Editing a minibinder against the J domain of human DnaJ homolog subfamily C member 25

Target sequence: DCYEVLGVSRSAGKAEIARAYRQLARRYHPDRYRPQPGDEGPGRTPQSAEEAFLLVATAYETLKDEETRKDYDYML

Starting binder: SMDEAIDKLIAFLARIARKVQKAFGRPLSDAHKEVILRVELTAFLKAQGAEPVSEEKFRSLFRQLVRGSQ

Co-folded model of the target and the binder:
């Protein structure tokens, strides 16, 4: 779920959500993605990082706006 | 009904996809939309204790998502 994707609690506030998003987006952003030594192993491909970034962005867009966050929480 | 709940989820995901596309300034590829649907629909069905949808139903839902996220 979106809270797990961002690594925040279900009670996290807007500031915590924004901070979590910025940290993860920096790590996985296509312009900044840099495989580290040893990252050529499992789980570290350009497609995998792009997918991770998209899931992080999706979670942020879901939780950053109170109206959409409320709709999301009600569905799940 | 489960079908109504799934349709609401698809409409919600289409709305989120449009927000993401606006933030990026470009459309999401069909492959990326498919990843989003597989992840979110699977999580939704698991949370509801429901069985996975057929591939035929998945393809129908995928077309709905693509259409709604334009």
């Amino acid at each position: 779920d979106c809270y797990e994707v961002l690594g925040v609690s279900r009670s996290a506030g807007k500031a915590e959500i924004a901070r979590a998003y910025r940290q993860l987006a920096r790590r996985y952003h296509p312009d900044r993605y840099r495989p580290q030594p040893g990252d050529e192993g499992p789980g570290r491909t350009p497609q995998s990082a792009e997918e991770a970034f998209l899931l992080v962005a999706t979670a942020y867009e879901t939780l950053k706006d109170e109206e959409t966050r409320k709709d999301y929480d009600y569905m799940l | 009904s489960m079908d109504e709940a799934i349709d609401k989820l698809i409409a919600f995901l289409a709305r989120i996809a449009r927000k993401v596309q606006k933030a990026f300034g470009r459309p999401l590829s069909d492959a990326h939309k498919e990843v989003i649907l597989r992840v979110e629909l699977t999580a939704f069905l698991k949370a509801q204790g429901a069985e996975p949808v057929s591939e035929e139903k998945f393809r129908s839902l995928f077309r709905q998502l693509v259409r709604g996220s334009q």

All structures and outcomes here are computed predictions, not laboratory measurements.

1. Problem: What happens when the starting binder takes Ile16 to His, His32 to Tyr and Phe44 to Ile? Solution: It is predicted to bind far worse, so the start remains the running best. Binder Ile16 originally lies against target Thr58, Glu61 and Thr62, His32 hydrogen-bonds to target Glu50, and Phe44 meets target Leu76. No reliable complex emerges after the edits. Burying a polar histidine may be costly, but its effect is not isolated.

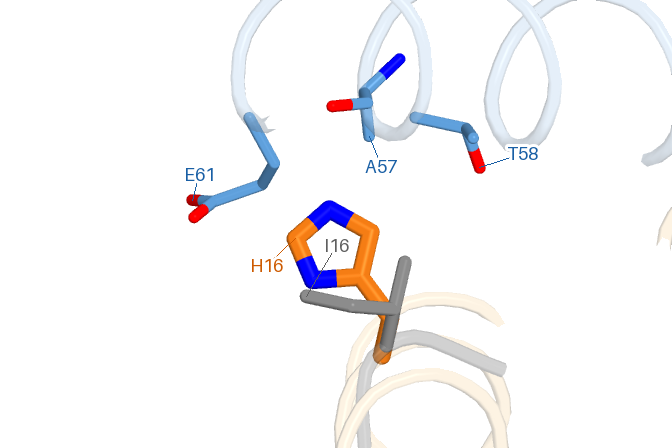
Ile16 to His near target Ala57, Thr58 and Glu61, with the old binder overlaid on the new pose, the old side chain gray, the new one orange and target residues blue. Dashes in these pictures mark polar contacts in a single prediction; the discussion ignores those that don't recur across predictions.

2. Problem: How does the binder fare with Phe12 to Arg, Val20 to His and Phe44 to Tyr? Solution: These edits are predicted to be harmful and are dropped. On binder helix 1, Phe12 nestles among target Thr62, Thr68, Asp71, Tyr72 and Met75, while Val20 touches target Ala57 and Glu61. The new placement is uncertain, but charged or polar replacements plausibly suit this packing poorly.

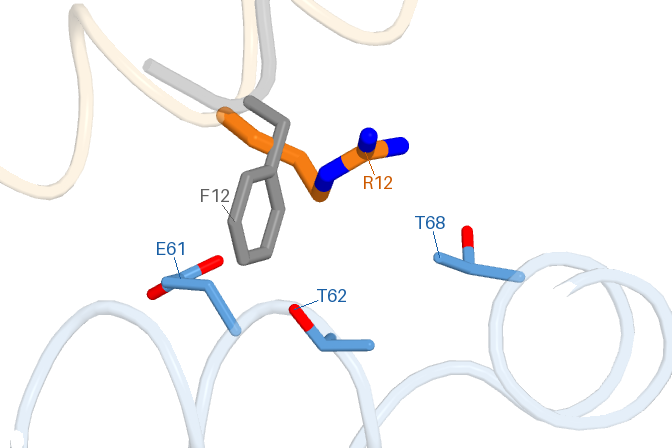
Phe12 to Arg near target Glu61, Thr62 and Thr68, with the old binder overlaid on the new pose.

3. Problem: What follows from Phe44 to Ile and Gln48 to Tyr in binder helix 2? Solution: The design is predicted to bind worse than the running best. Position 44 shifts from target Leu76 to Met75, and position 48 loses its faint touch on that methionine. Contacts gained elsewhere, including a hydrogen bond from binder Lys19 to target Thr68, apparently do not compensate.

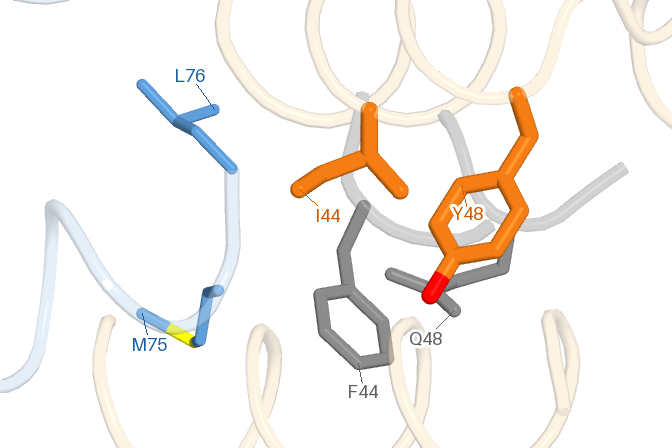
Phe44 to Ile and Gln48 to Tyr beside target Met75 and Leu76.

4. Problem: What do Arg15 to His, Val20 to Met and His32 to Leu do to the binder? Solution: They are predicted to be strongly deleterious. Binder Arg15 forms a salt bridge with target Asp71, which a shorter, mostly uncharged histidine is unlikely to keep. Leucine cannot reproduce the hydrogen bond to target Glu50, and methionine may crowd target Ala57. Without a dependable pose, these remain inferences.

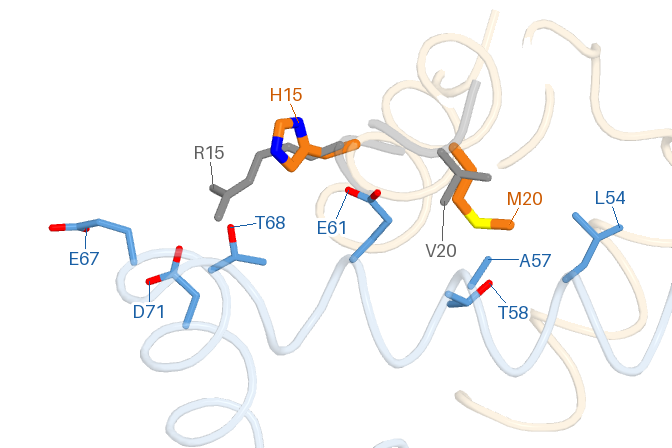
Val20 to Met and Arg15 to His with target Ala57, Glu61 and Asp71.

5. Problem: How does binder helix 1 respond to Phe12 to His, Ile16 to Leu and Phe24 to Arg? Solution: Predicted binding is far worse, with no trustworthy placement on the target. The edits remove both the phenyl ring beside target Tyr72 and Met75 and the one covering target Phe53, Leu54 and Ala57. Polar replacements probably match these greasy patches badly.

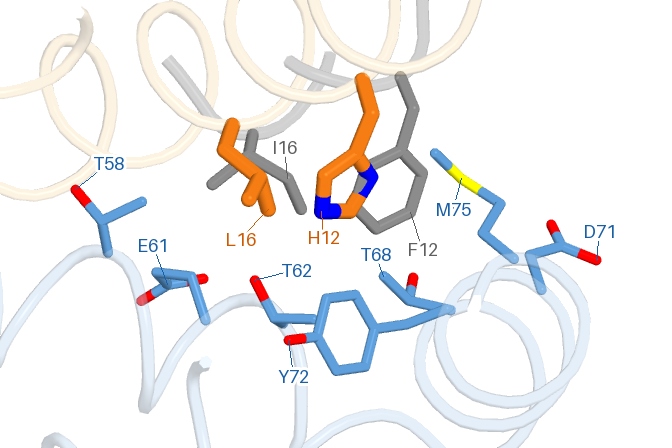
Phe12 to His and Ile16 to Leu with target Thr58, Thr62, Tyr72 and Met75.

6. Problem: What comes of the binder edits Val20 to Ile, Phe24 to Leu and His32 to Glu? Solution: This design is predicted to bind far better and becomes the running best. Binder Ile20 keeps target Ala57 and Glu61 and also reaches Thr58. Binder Leu24 retains only target Phe53, and Glu32 rests on target Leu54 without the old hydrogen bond to Glu50. These mostly reduced contacts do not explain so large a gain, and no single edit can claim it.

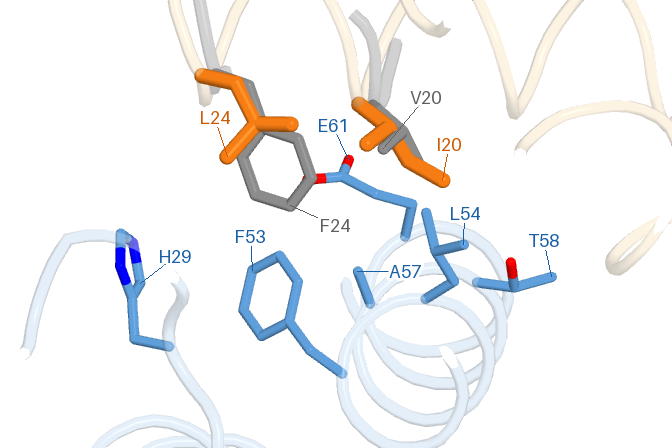
Val20 to Ile and Phe24 to Leu with target Phe53, Leu54, Ala57 and Thr58.

7. Problem: What about Arg26 to Val in a binder loop, with Val35 to Ile and Val39 to Arg in helix 2? Solution: The set is predicted to be neutral and is not kept. Position 26 makes no lasting contact either way, position 35 still meets target Glu51 and Leu54, and position 39 still meets target Leu55. Arginine's hydrocarbon stem may stand in for valine.

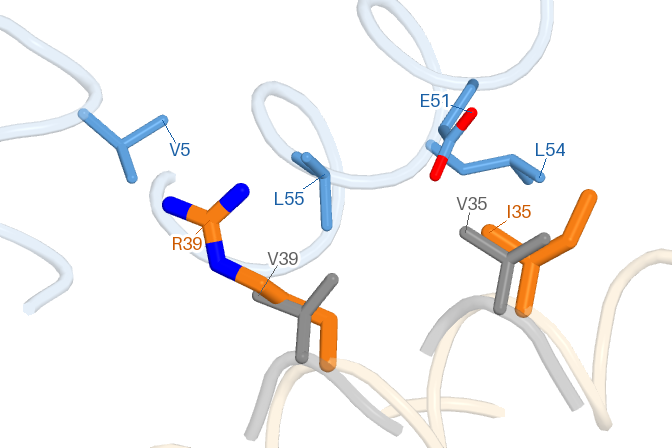
Val35 to Ile and Val39 to Arg beside target Glu51, Leu54 and Leu55.

8. Problem: Where do Phe12 to Trp, Ile16 to Lys and Ala23 to Ile leave the binder? Solution: It is predicted to bind far worse than the running best, and its pose is unresolved. Tryptophan may be too large for the site by target Tyr72, while lysine brings charge to a position packed against target Thr58 and Thr62. Binder Ala23 only grazes target Glu61, so its part is unclear.

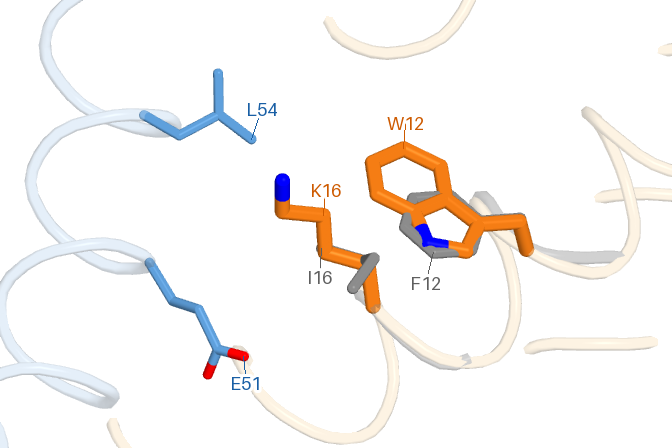
Phe12 to Trp and Ile16 to Lys with target Glu51 and Leu54, the old binder overlaid on the new pose.

9. Problem: What is the effect of Ile6 to Leu in binder helix 1 and Leu61 to Met in helix 3? Solution: The pair is predicted to be harmless but brings no gain, and the running best stands. Neither position engages the target steadily before or after, and both stay hydrophobic. Binder Ile36 loses contact with target Leu54 at no evident cost.

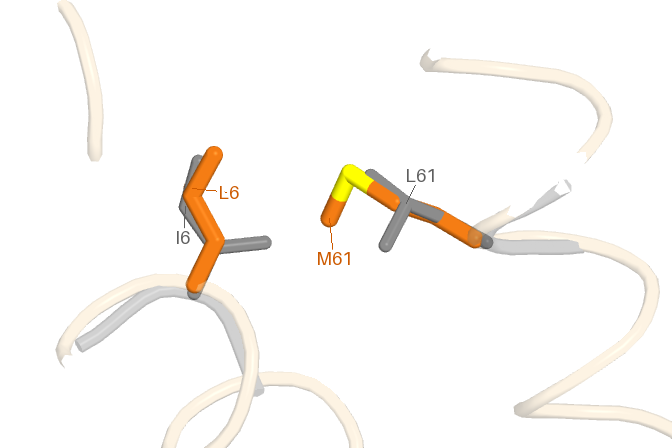
Ile6 to Leu and Leu61 to Met, with no target residue near enough to draw.

10. Problem: How do Ile16 to Tyr and Leu24 to Phe affect the binder? Solution: Together they are predicted to be very harmful, leaving no convincing complex. Phenylalanine already fits position 24 in the starting binder, so suspicion falls on tyrosine. Its bulky ring may not fit where isoleucine lies against target Thr58, Glu61 and Thr62.

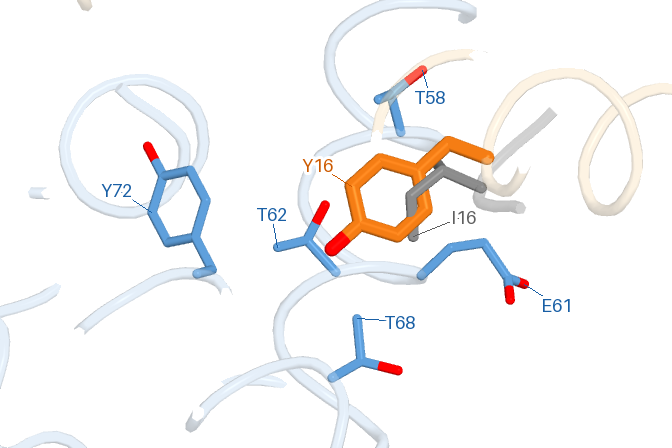
Ile16 to Tyr among target Thr58, Glu61, Thr62, Thr68 and Tyr72.

11. Problem: What if the binder takes Leu9 to Ile, Ile20 to Ser and Val39 to Ile? Solution: The result is predicted to bind far worse and cannot be placed reliably. The edits at position 9, near target Met75, and position 39, on target Leu55, are conservative. Small, polar serine is the likelier cause, since it removes hydrocarbon that covers target Ala57, Thr58 and Glu61.

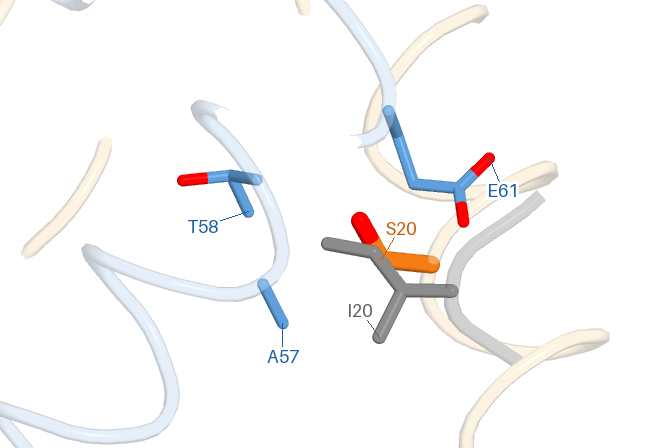
Ile20 to Ser beside target Ala57, Thr58 and Glu61.

12. Problem: How does a design with Leu9 to Phe in helix 1 and Leu37 to Phe in helix 2 compare? Solution: It is predicted to bind better, and both edits join the running best. Binder Phe9 settles against target Met75, which leucine only brushes, while position 37 still lacks a stable target contact. Binder Lys19 gains a salt bridge to target Asp65 and Ala47 reaches target Leu76, although Glu32 nears the like-charged target Glu50. Aromatic packing on methionine is a plausible contributor, but is not tested alone.

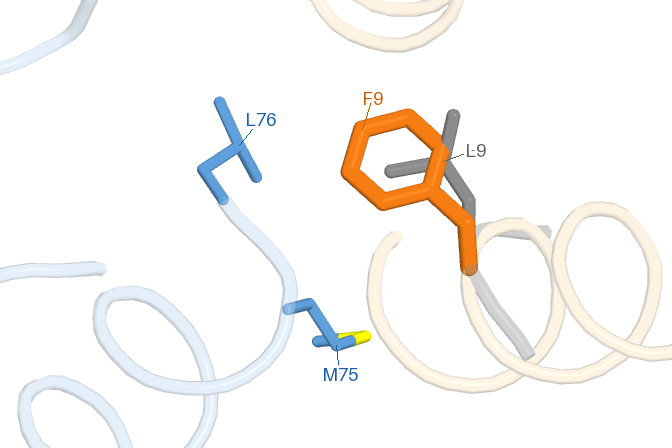
Leu9 to Phe beside target Met75 and Leu76.

13. Problem: What results from the binder edits Ile20 to Val, Glu40 to Met and Gln48 to His? Solution: They are predicted to be neutral and are left behind. Valine keeps target Thr58 and Glu61 but loses Ala57, and position 40 trades target Thr58 for Cys2. Histidine preserves glutamine's hydrogen bond to the backbone of target Met75. Gains and losses appear to balance.

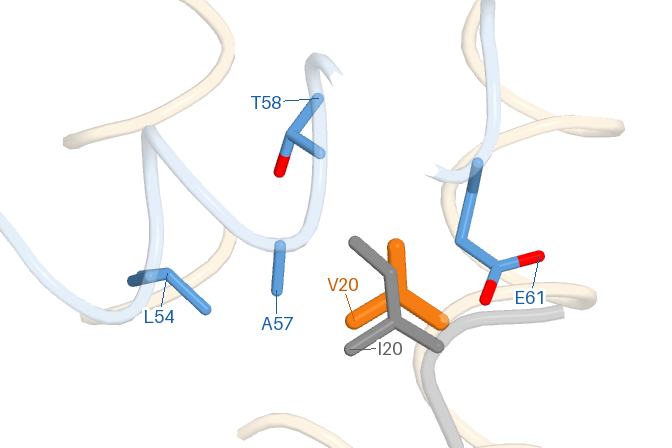
Ile20 to Val with target Leu54, Ala57, Thr58 and Glu61.

14. Problem: What do Arg15 to Lys, Ile20 to Val and Leu24 to Phe do in binder helix 1? Solution: The design is predicted to bind about as well as the running best, which stays. Lysine maintains the salt bridge to target Asp71, valine gives up target Thr58, and phenylalanine spreads over target Phe53, Leu54 and Ala57. Positions 20 and 24 thus revert without net cost, hinting that binder Glu32 matters in design 6, though the backgrounds differ.

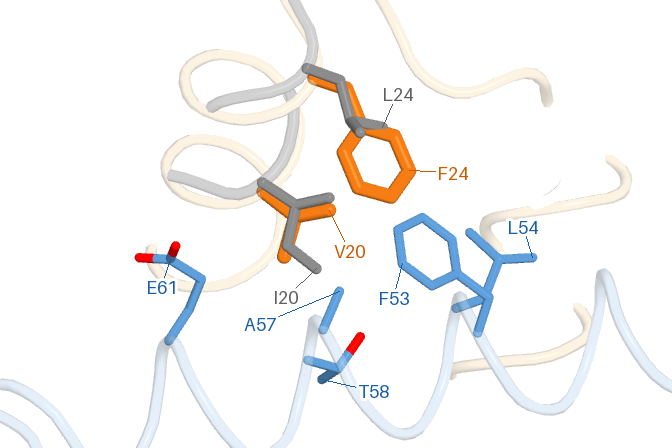
Ile20 to Val and Leu24 to Phe with target Phe53, Leu54, Ala57 and Glu61.

15. Problem: How does binder helix 2 take Ile36 to Leu and Glu40 to Tyr? Solution: The pair is predicted to be strongly deleterious. Leucine keeps target Leu54 but swaps Thr58 for Leu55. Tyrosine keeps target Thr58 and adds packing and a backbone hydrogen bond at Leu55. Meanwhile, binder Lys19 loses target Glu61 and Asp65, and Ile20 loses target Ala57. Added bulk on helix 2 may pry helix 1 away.

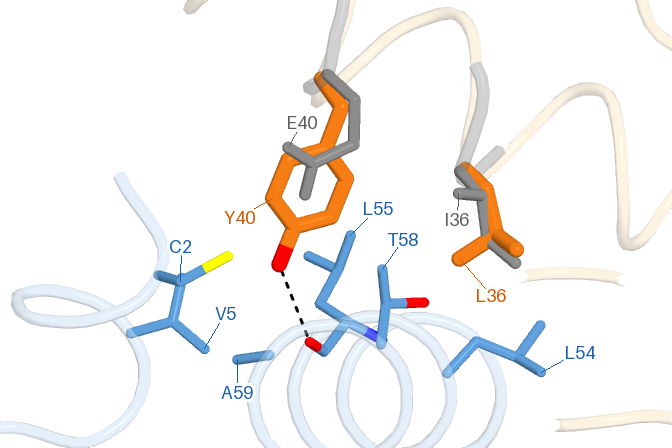
Glu40 to Tyr and Ile36 to Leu with target Leu54, Leu55 and Thr58.

16. Problem: What happens when the binder combines Arg15 to Lys, Ile20 to Val and Val39 to Ala? Solution: The edits are predicted to be slightly helpful and enter the running best. Binder Lys15 holds the bridge to target Asp71, Val20 keeps target Ala57 and Glu61, and Ala39 still touches target Leu55. Binder Phe9 adds target Leu76 and Phe44 adds target Met75, while the bridge to target Asp65 goes. Design 14 shows these shifts too, so they do not readily explain the small gain.

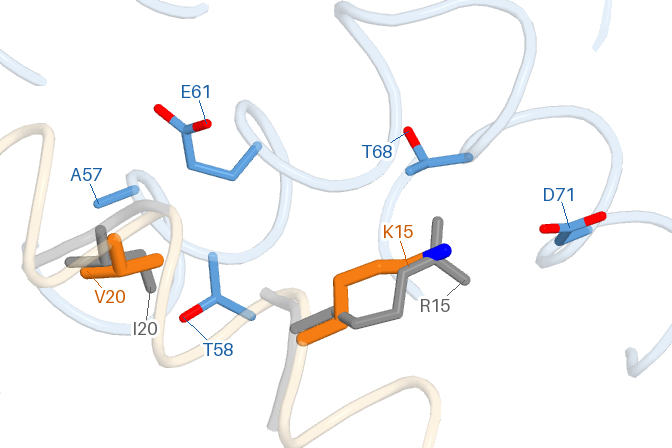
Ile20 to Val and Arg15 to Lys with target Ala57, Glu61 and Asp71.

17. Problem: How does the binder respond to Ile16 to Asn, Ile36 to Met and Glu40 to Val? Solution: It is predicted to bind far worse, with no credible pose. All three original residues touch target Thr58, and binder Ile16 also meets target Glu61, Thr62 and Thr68. Polar asparagine probably undermines this central packing, though the other edits may contribute.

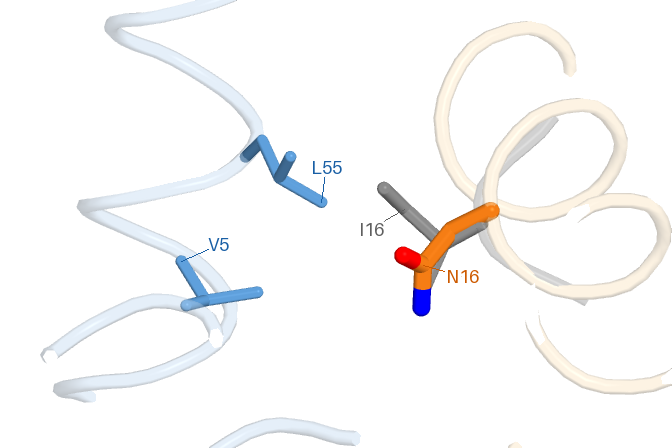
Ile16 to Asn with target Val5 and Leu55, the old binder overlaid on the new pose.

The overall best is design 16, predicted to bind far better than the start. It carries Leu9 to Phe, Arg15 to Lys, Phe24 to Leu, His32 to Glu, Leu37 to Phe and Val39 to Ala.

Final binder: SMDEAIDKFIAFLAKIARKVQKALGRPLSDAEKEVIFRAELTAFLKAQGAEPVSEEKFRSLFRQLVRGSQ

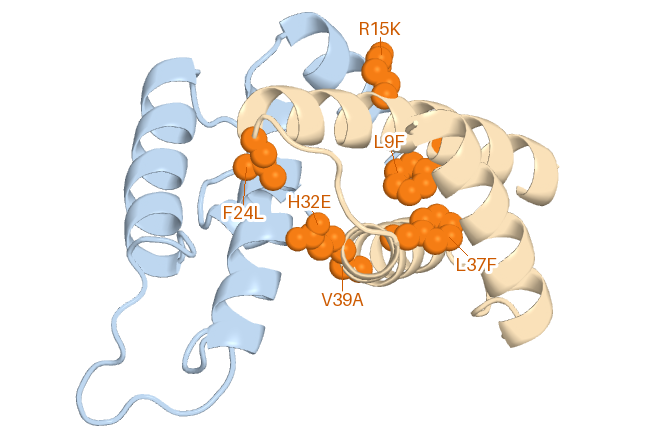
The whole final complex, with the target pale blue, the binder pale orange and side chains that differ from the start as orange spheres.

The predictions favor a hydrophobic face on binder helix 1: Phe9 on target Met75 and Leu76, Phe12 by target Tyr72, Ile16 on target Thr58 and Thr62, valine or isoleucine at 20 by target Ala57 and Glu61, and leucine or phenylalanine at 24 on target Phe53. Lysine or arginine at 15 pairs with target Asp71. On binder helix 2, the favored designs keep Glu32 on target Leu54, Ile36 on target Thr58, Phe44 on target Leu76 and a hydrogen-bond donor at 48 for the backbone of target Met75, while position 39 accepts varied side chains.

The predictions argue against polar, charged or oversized replacements at binder positions 12, 16 and 20, and against leucine at 36 combined with tyrosine at 40. Because every design changes several residues, each preference for a single position remains an inference.